# Editing a minibinder against a Roseburia cupin

Target, a cupin from Roseburia (possibly one domain of the protein): MSTLKNLPTEKAQPLDHLIDIREHQVVSMSLSNSDHVRMTMLAFADGEDVREEEYPGDTMYVLLDGEAYIYTKDQNYLLQKGETLMIPEGISHGVKGNGAFKLMQITVTG

Starting binder, 70 residues: GRITVEEFKKKQEKLQELYKKVEEFKNKDPKLYKYYLKEYEKLREELKKEFQELVKYPENDGQLVFGYGN

This is the structural model for those sequences.
Amino acid sequence: MSTLKNLPTEKAQPLDHLIDIREHQVVSMSLSNSDHVRMTMLAFADGEDVREEEYPGDTMYVLLDGEAYIYTKDQNYLLQKGETLMIPEGISHGVKGNGAFKLMQITVTG
Amino acid sequence: GRITVEEFKKKQEKLQELYKKVEEFKNKDPKLYKYYLKEYEKLREELKKEFQELVKYPENDGQLVFGYGN
């Protein structure tokens, strides 16, 4: 029984090649089968975003392609390709692109 | 409560159908254009909220797609 899914097992690949940006759309792909760890890849067309919300645990972001902001009520964090940021449980936040982008989101529920 | 992935996919198909109607009437019938645009925008806002909930609680083995497109 695998707790990870939709990841290569026979040939290594760049992580951001596993998902494609699609015009006028947001694409999500779950990478985990766990009640405690939720791993999701997301690809956003230019102009698409995620509204400010609370998540059910500490949430780590890794910017895979393009440029995006993570914003809270009081703060705005620019992420460029390869950068990461963690938002603790209880802090509501959203994500907005500076153009199209790809993002990894990992939420850990303790 | 939270929409199922199957119900979301059906609404996503409806959203794309509504968008096709918007484009069909954009320069042909102002009354139908406005009608379908209103229906499209209403469904899109509903579906965006539902998409964000499904992303928080992923149950799907494949890719989940929100929005109009090719």

The site centres on the target's Val26–Ser30 strand, with nearby Arg38 and Leu42 and a charged stretch from Glu48 to Pro56. The binder's strand, residues 63–66, pairs with that target strand. Its second helix lays Phe51 and Val55 on the target's sheet and presents charged side chains to the loops.

All structures and outcomes here are computed predictions, and none comes from an experiment. Each variant is made from, and compared with, the best design so far, called the incumbent.

## Asn60Asp/Asn70Gln

Asn60Asp/Asn70Gln is expected to make little difference. Binder loop residue 60 keeps its hydrogen bond to target Lys5, which uses a backbone group that both amino acids supply. Terminal residue 70 has no lasting contact in either form. Neither edit is kept.

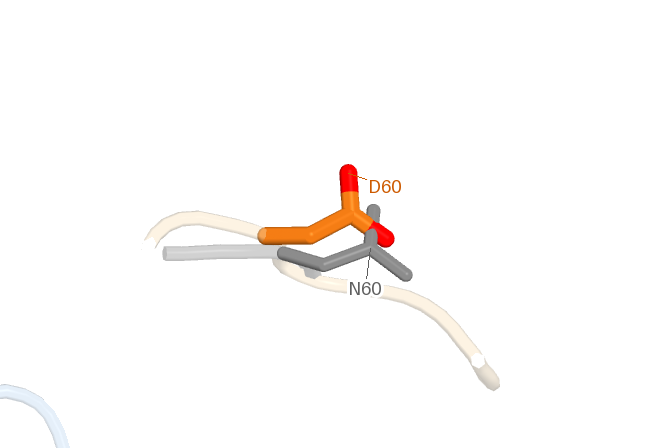
Asn60Asp, with no target residue near enough to draw; close-ups show old side chains in gray, new ones in orange and target residues in blue. These views use one predicted model apiece and draw its polar contacts as dashes; a bond that most other predictions lack is treated as absent in the text.

## Tyr57Asn

Predicted binding is about the same with Tyr57Asn. The loop tyrosine rests against target Pro56, whereas asparagine only grazes target Arg38. The ring's contact seems dispensable, but the incumbent stands.

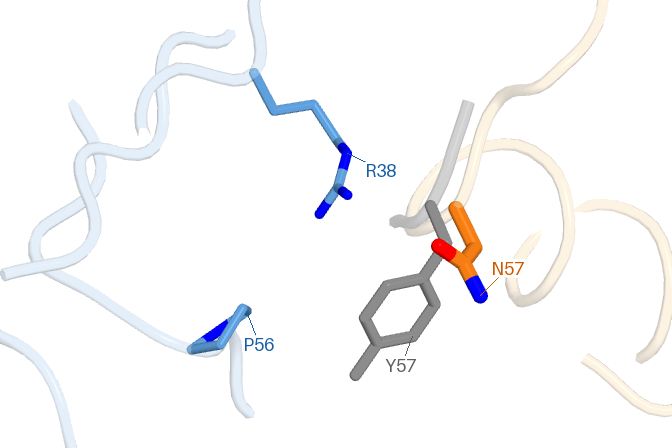
Tyr57Asn with target Arg38 and Pro56.

## Phe51Pro/Gly67Ala

Phe51Pro/Gly67Ala is expected to hurt severely and is discarded. In the incumbent, Phe51 covers target Val26 and Ser28, and the Gly67 backbone bonds to target Gln25. The variant cannot be placed reliably. Proline may disrupt the helix, and alanine may restrict the loop, but their effects cannot be separated.

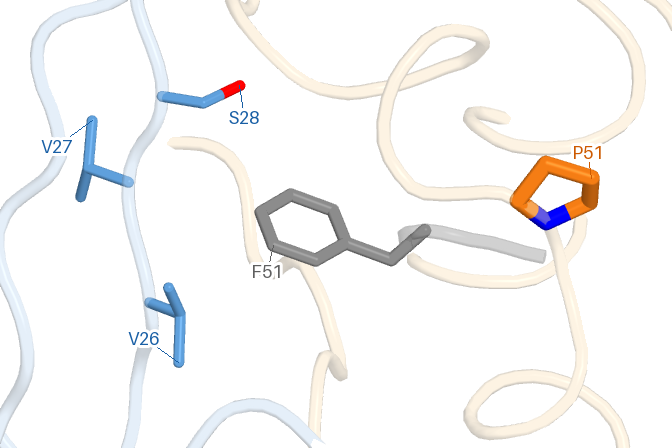
Phe51Pro, overlaid on the earlier design's pose, with target Val26, Val27 and Ser28.

## Phe66Val

Phe66Val is expected to hurt. Valine preserves the strand's backbone pairing with target Val26 but loses the ring's packing against it, while binder Val55 leaves target Leu42. Backbone pairing alone apparently does not replace that nonpolar cover, so phenylalanine stays.

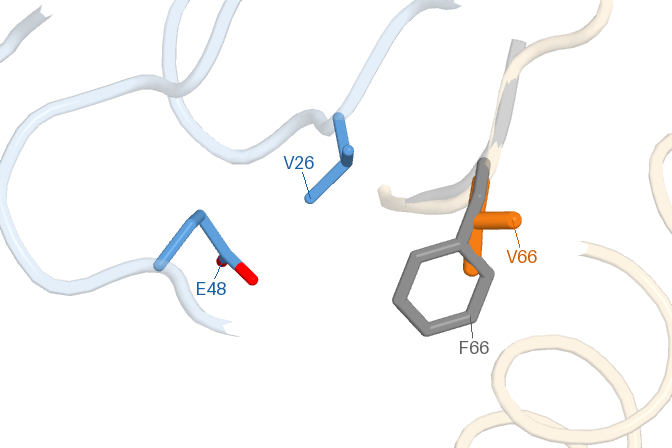
Phe66Val with target Val26 and Glu48.

## Phe51Gly/Lys56Ser

A large predicted loss rules out Phe51Gly/Lys56Ser. The edits remove the helix's aromatic contact with target Val26 and Ser28, along with the lysine that forms a salt bridge to target Glu53. No dependable pose emerges, and either edit could be responsible.

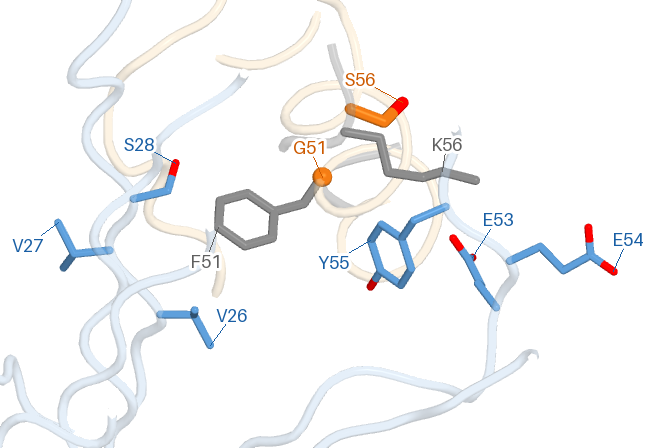
Lys56Ser and Phe51Gly, overlaid on the earlier design's pose, with target Val26–Ser28 and Glu53–Tyr55.

## Leu64Phe

Leu64Phe is expected to hurt and is dropped. This strand position keeps its backbone bond to target Ser28, and the ring adds packing there, but binder Gly67 loses its bond to target Gln25. The extra bulk may disturb how the strand sits.

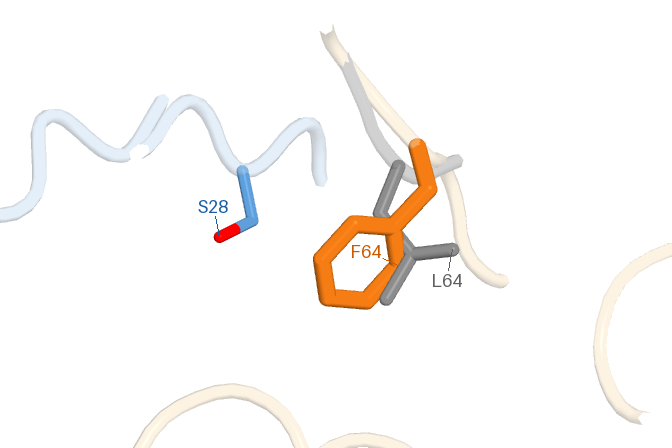
Leu64Phe with target Ser28.

## Val55Asp

With Val55Asp, binding is expected to suffer. The helix trades nonpolar contact with target Leu42 for a hydrogen bond to target Ser28 and a salt bridge to target Arg38. These probably fail to repay the cost of stripping water from a carboxylate. Valine is retained.

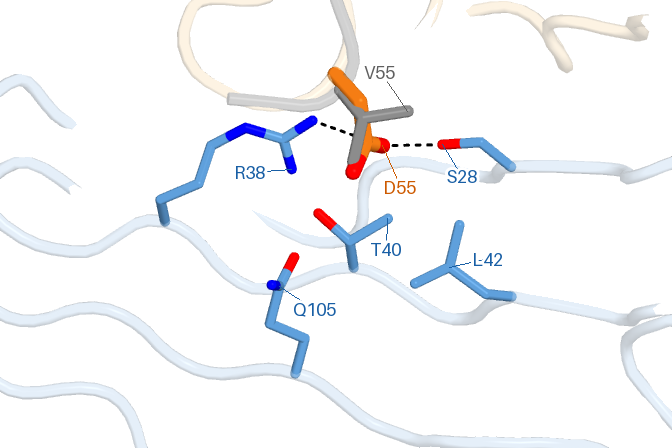
Val55Asp with target Ser28, Arg38, Thr40, Leu42 and Gln105.

## Gln63Ile

Gln63Ile is expected to help and becomes the incumbent. Glutamine touches target Val27 and Met29; isoleucine keeps only Met29, but binder Gly62 gains a backbone bond to target Ser30. A nonpolar, β-branched residue favors strand geometry, which may explain the extended pairing.

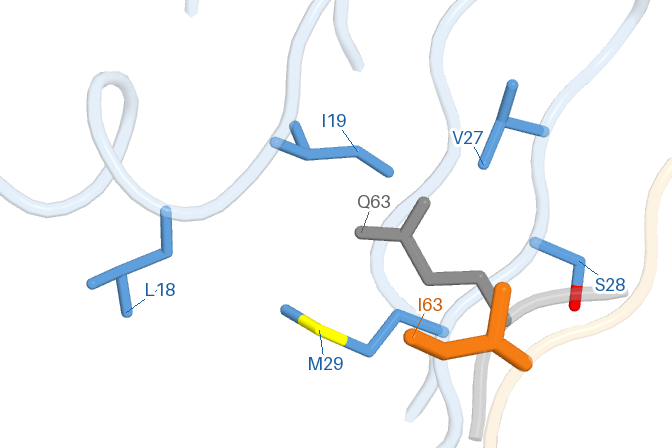
Gln63Ile with target Leu18, Ile19, Val27, Ser28 and Met29.

## Asn70Gln

On its own, Asn70Gln is predicted to be neutral and is not adopted. Neither amide holds a stable contact from the binder's terminus.

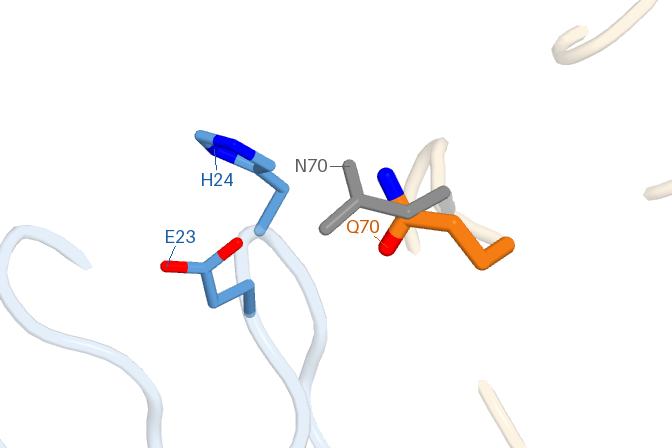
Asn70Gln with target Glu23 and His24.

## Lys48Thr

Lys48Thr is expected to hurt badly and is rejected. From the helix, lysine forms a salt bridge and a hydrogen bond with target Asp49 and lies against target Arg51. Threonine merely brushes Arg51. It may be too short to engage this segment, and it suits helices less well.

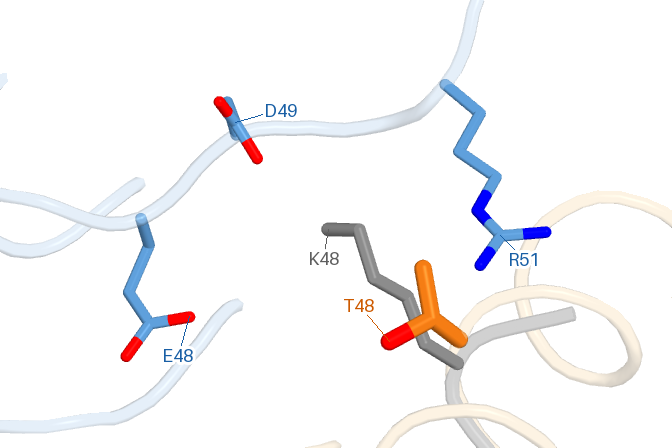
Lys48Thr with target Glu48, Asp49 and Arg51.

## Gln52Met

Gln52Met leaves predicted binding essentially unchanged. Methionine retains the helix's contact with target Val50 but gives up glutamine's hydrogen bonds to target Arg51 and Glu53. Those bonds appear replaceable, though glutamine remains in the incumbent.

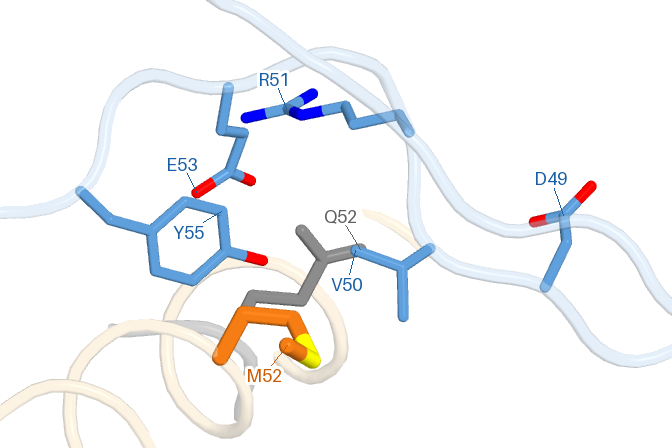
Gln52Met with target Asp49, Val50, Arg51, Glu53 and Tyr55.

## Gln52His/Glu59Ile

Gln52His/Glu59Ile is expected to hurt and is set aside. Histidine, like methionine, keeps only target Val50, while binder Lys48 loses its hydrogen bond to target Asp49. Loop residue 59 has no persistent contact before or after. The contacts do not establish which edit costs more.

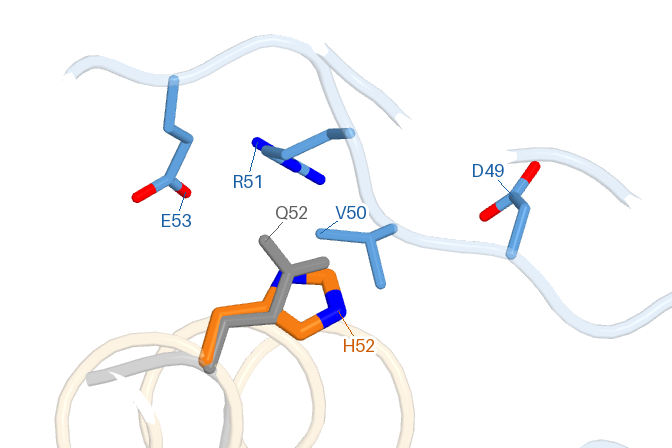
Gln52His with target Asp49, Val50, Arg51 and Glu53.

## Tyr68Arg

The prediction says Tyr68Arg helps, and it is carried forward. Both loop residues hydrogen-bond to target His24 and lie against it, and binder Asn70 now touches target Glu23. Positive charge may suit that acidic neighbor, but the contacts leave the gain largely unexplained.

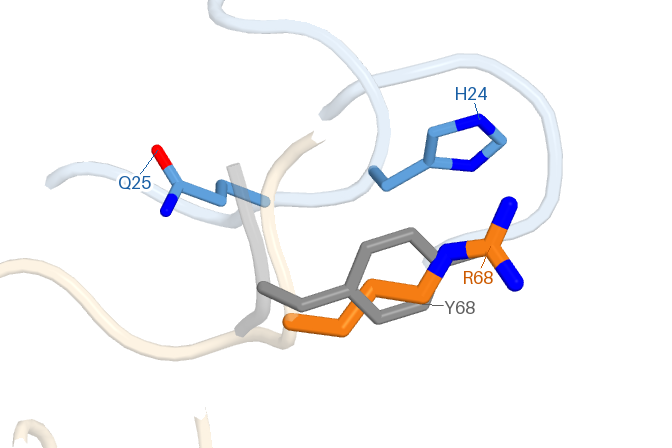
Tyr68Arg with target His24 and Gln25.

## Lys48Glu/Asp61Thr

Lys48Glu/Asp61Thr is expected to help, and both edits join the incumbent. Binder Glu48 replaces the salt bridge to target Asp49 with a like-charge approach, but hydrogen-bonds to the backbone of target Arg51. Loop residue 61 leaves target Lys5 and skims target Ser30.

Neither edit can be credited alone. Set beside Lys48Thr, the result suggests that reach matters more than positive charge at binder position 48.

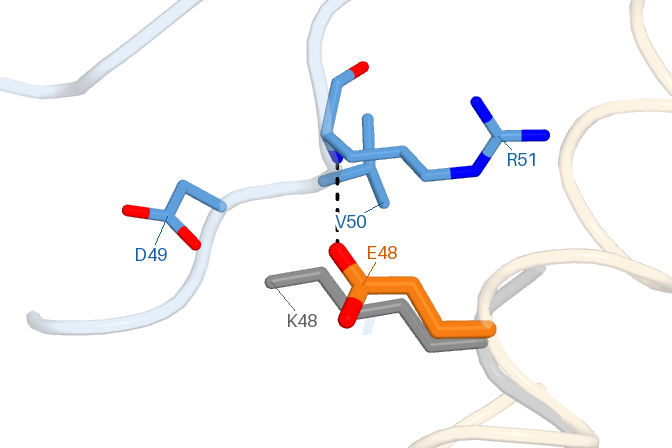
Lys48Glu with target Asp49, Val50 and Arg51.

## Lys56Phe

Lys56Phe is expected to hurt greatly, so lysine stays. At the helix's end, lysine pairs with target Glu53 and bonds to the backbone of target Glu54. Phenylalanine loses both interactions and reaches target Leu42, Val50 and Gln105, while binder Val55 loses Leu42. The ring seems to sacrifice a polar anchor and displace useful packing.

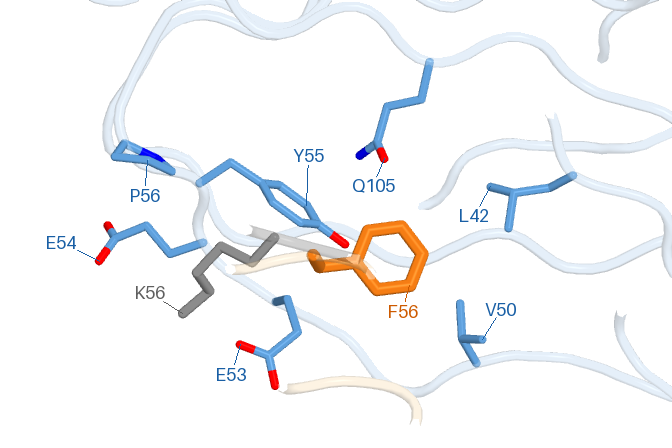
Lys56Phe with target Leu42, Val50, Glu53–Pro56 and Gln105.

## Leu64Phe on the current incumbent

Here Leu64Phe is expected to hurt sharply and is not kept. The backbone bond to target Ser28 survives without added packing, while binder Val55 loses target Leu42 and binder Pro58 loses its bond to target Ser30. Again, the ring may unsettle its neighbors.

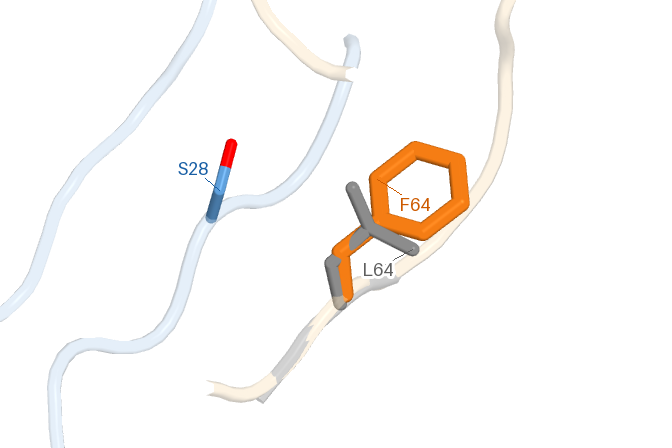
Leu64Phe with target Ser28.

## The resulting design

The best design carries Lys48Glu/Asp61Thr/Gln63Ile/Tyr68Arg. It is predicted to bind far better than the starting binder, with a confidently modelled interface.

Its sequence: GRITVEEFKKKQEKLQELYKKVEEFKNKDPKLYKYYLKEYEKLREELEKEFQELVKYPENTGILVFGRGN

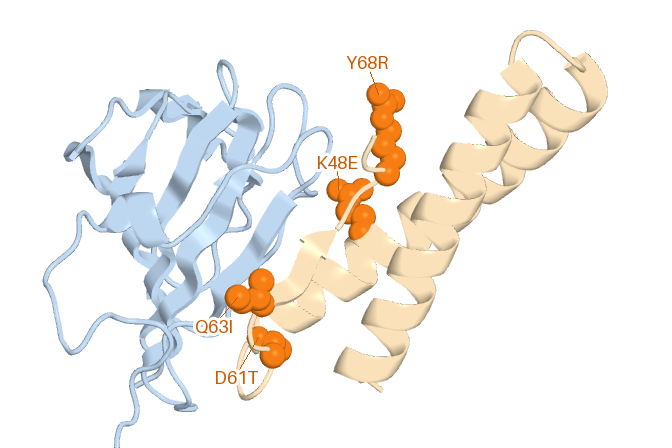
The whole final complex, with the target pale blue, the binder pale orange and side chains that differ from the start as orange spheres.

## What this target wants

The predictions favor a binder strand whose residues 62, 64 and 66 pair through the backbone with target Ser30, Ser28 and Val26. Along it, they prefer isoleucine at 63 against target Met29, leucine over phenylalanine at 64, and phenylalanine over valine at 66. Arginine outperforms tyrosine at binder position 68, beside target His24.

On the helix, they favor nonpolar Val55 against target Leu42, Lys56 paired with target Glu53, and a long polar side chain at 48 that reaches target Asp49–Arg51. Binder Phe51 is worth preserving over target Val26 and Ser28, although it is edited only in combination. Binder positions 57, 60 and 70 appear tolerant, and 52 accepts methionine.

The predictions discourage a short side chain at binder position 48, helix breakers at 51, a carboxylate at 55, and phenylalanine at 56 or 64, even where such edits create new contacts.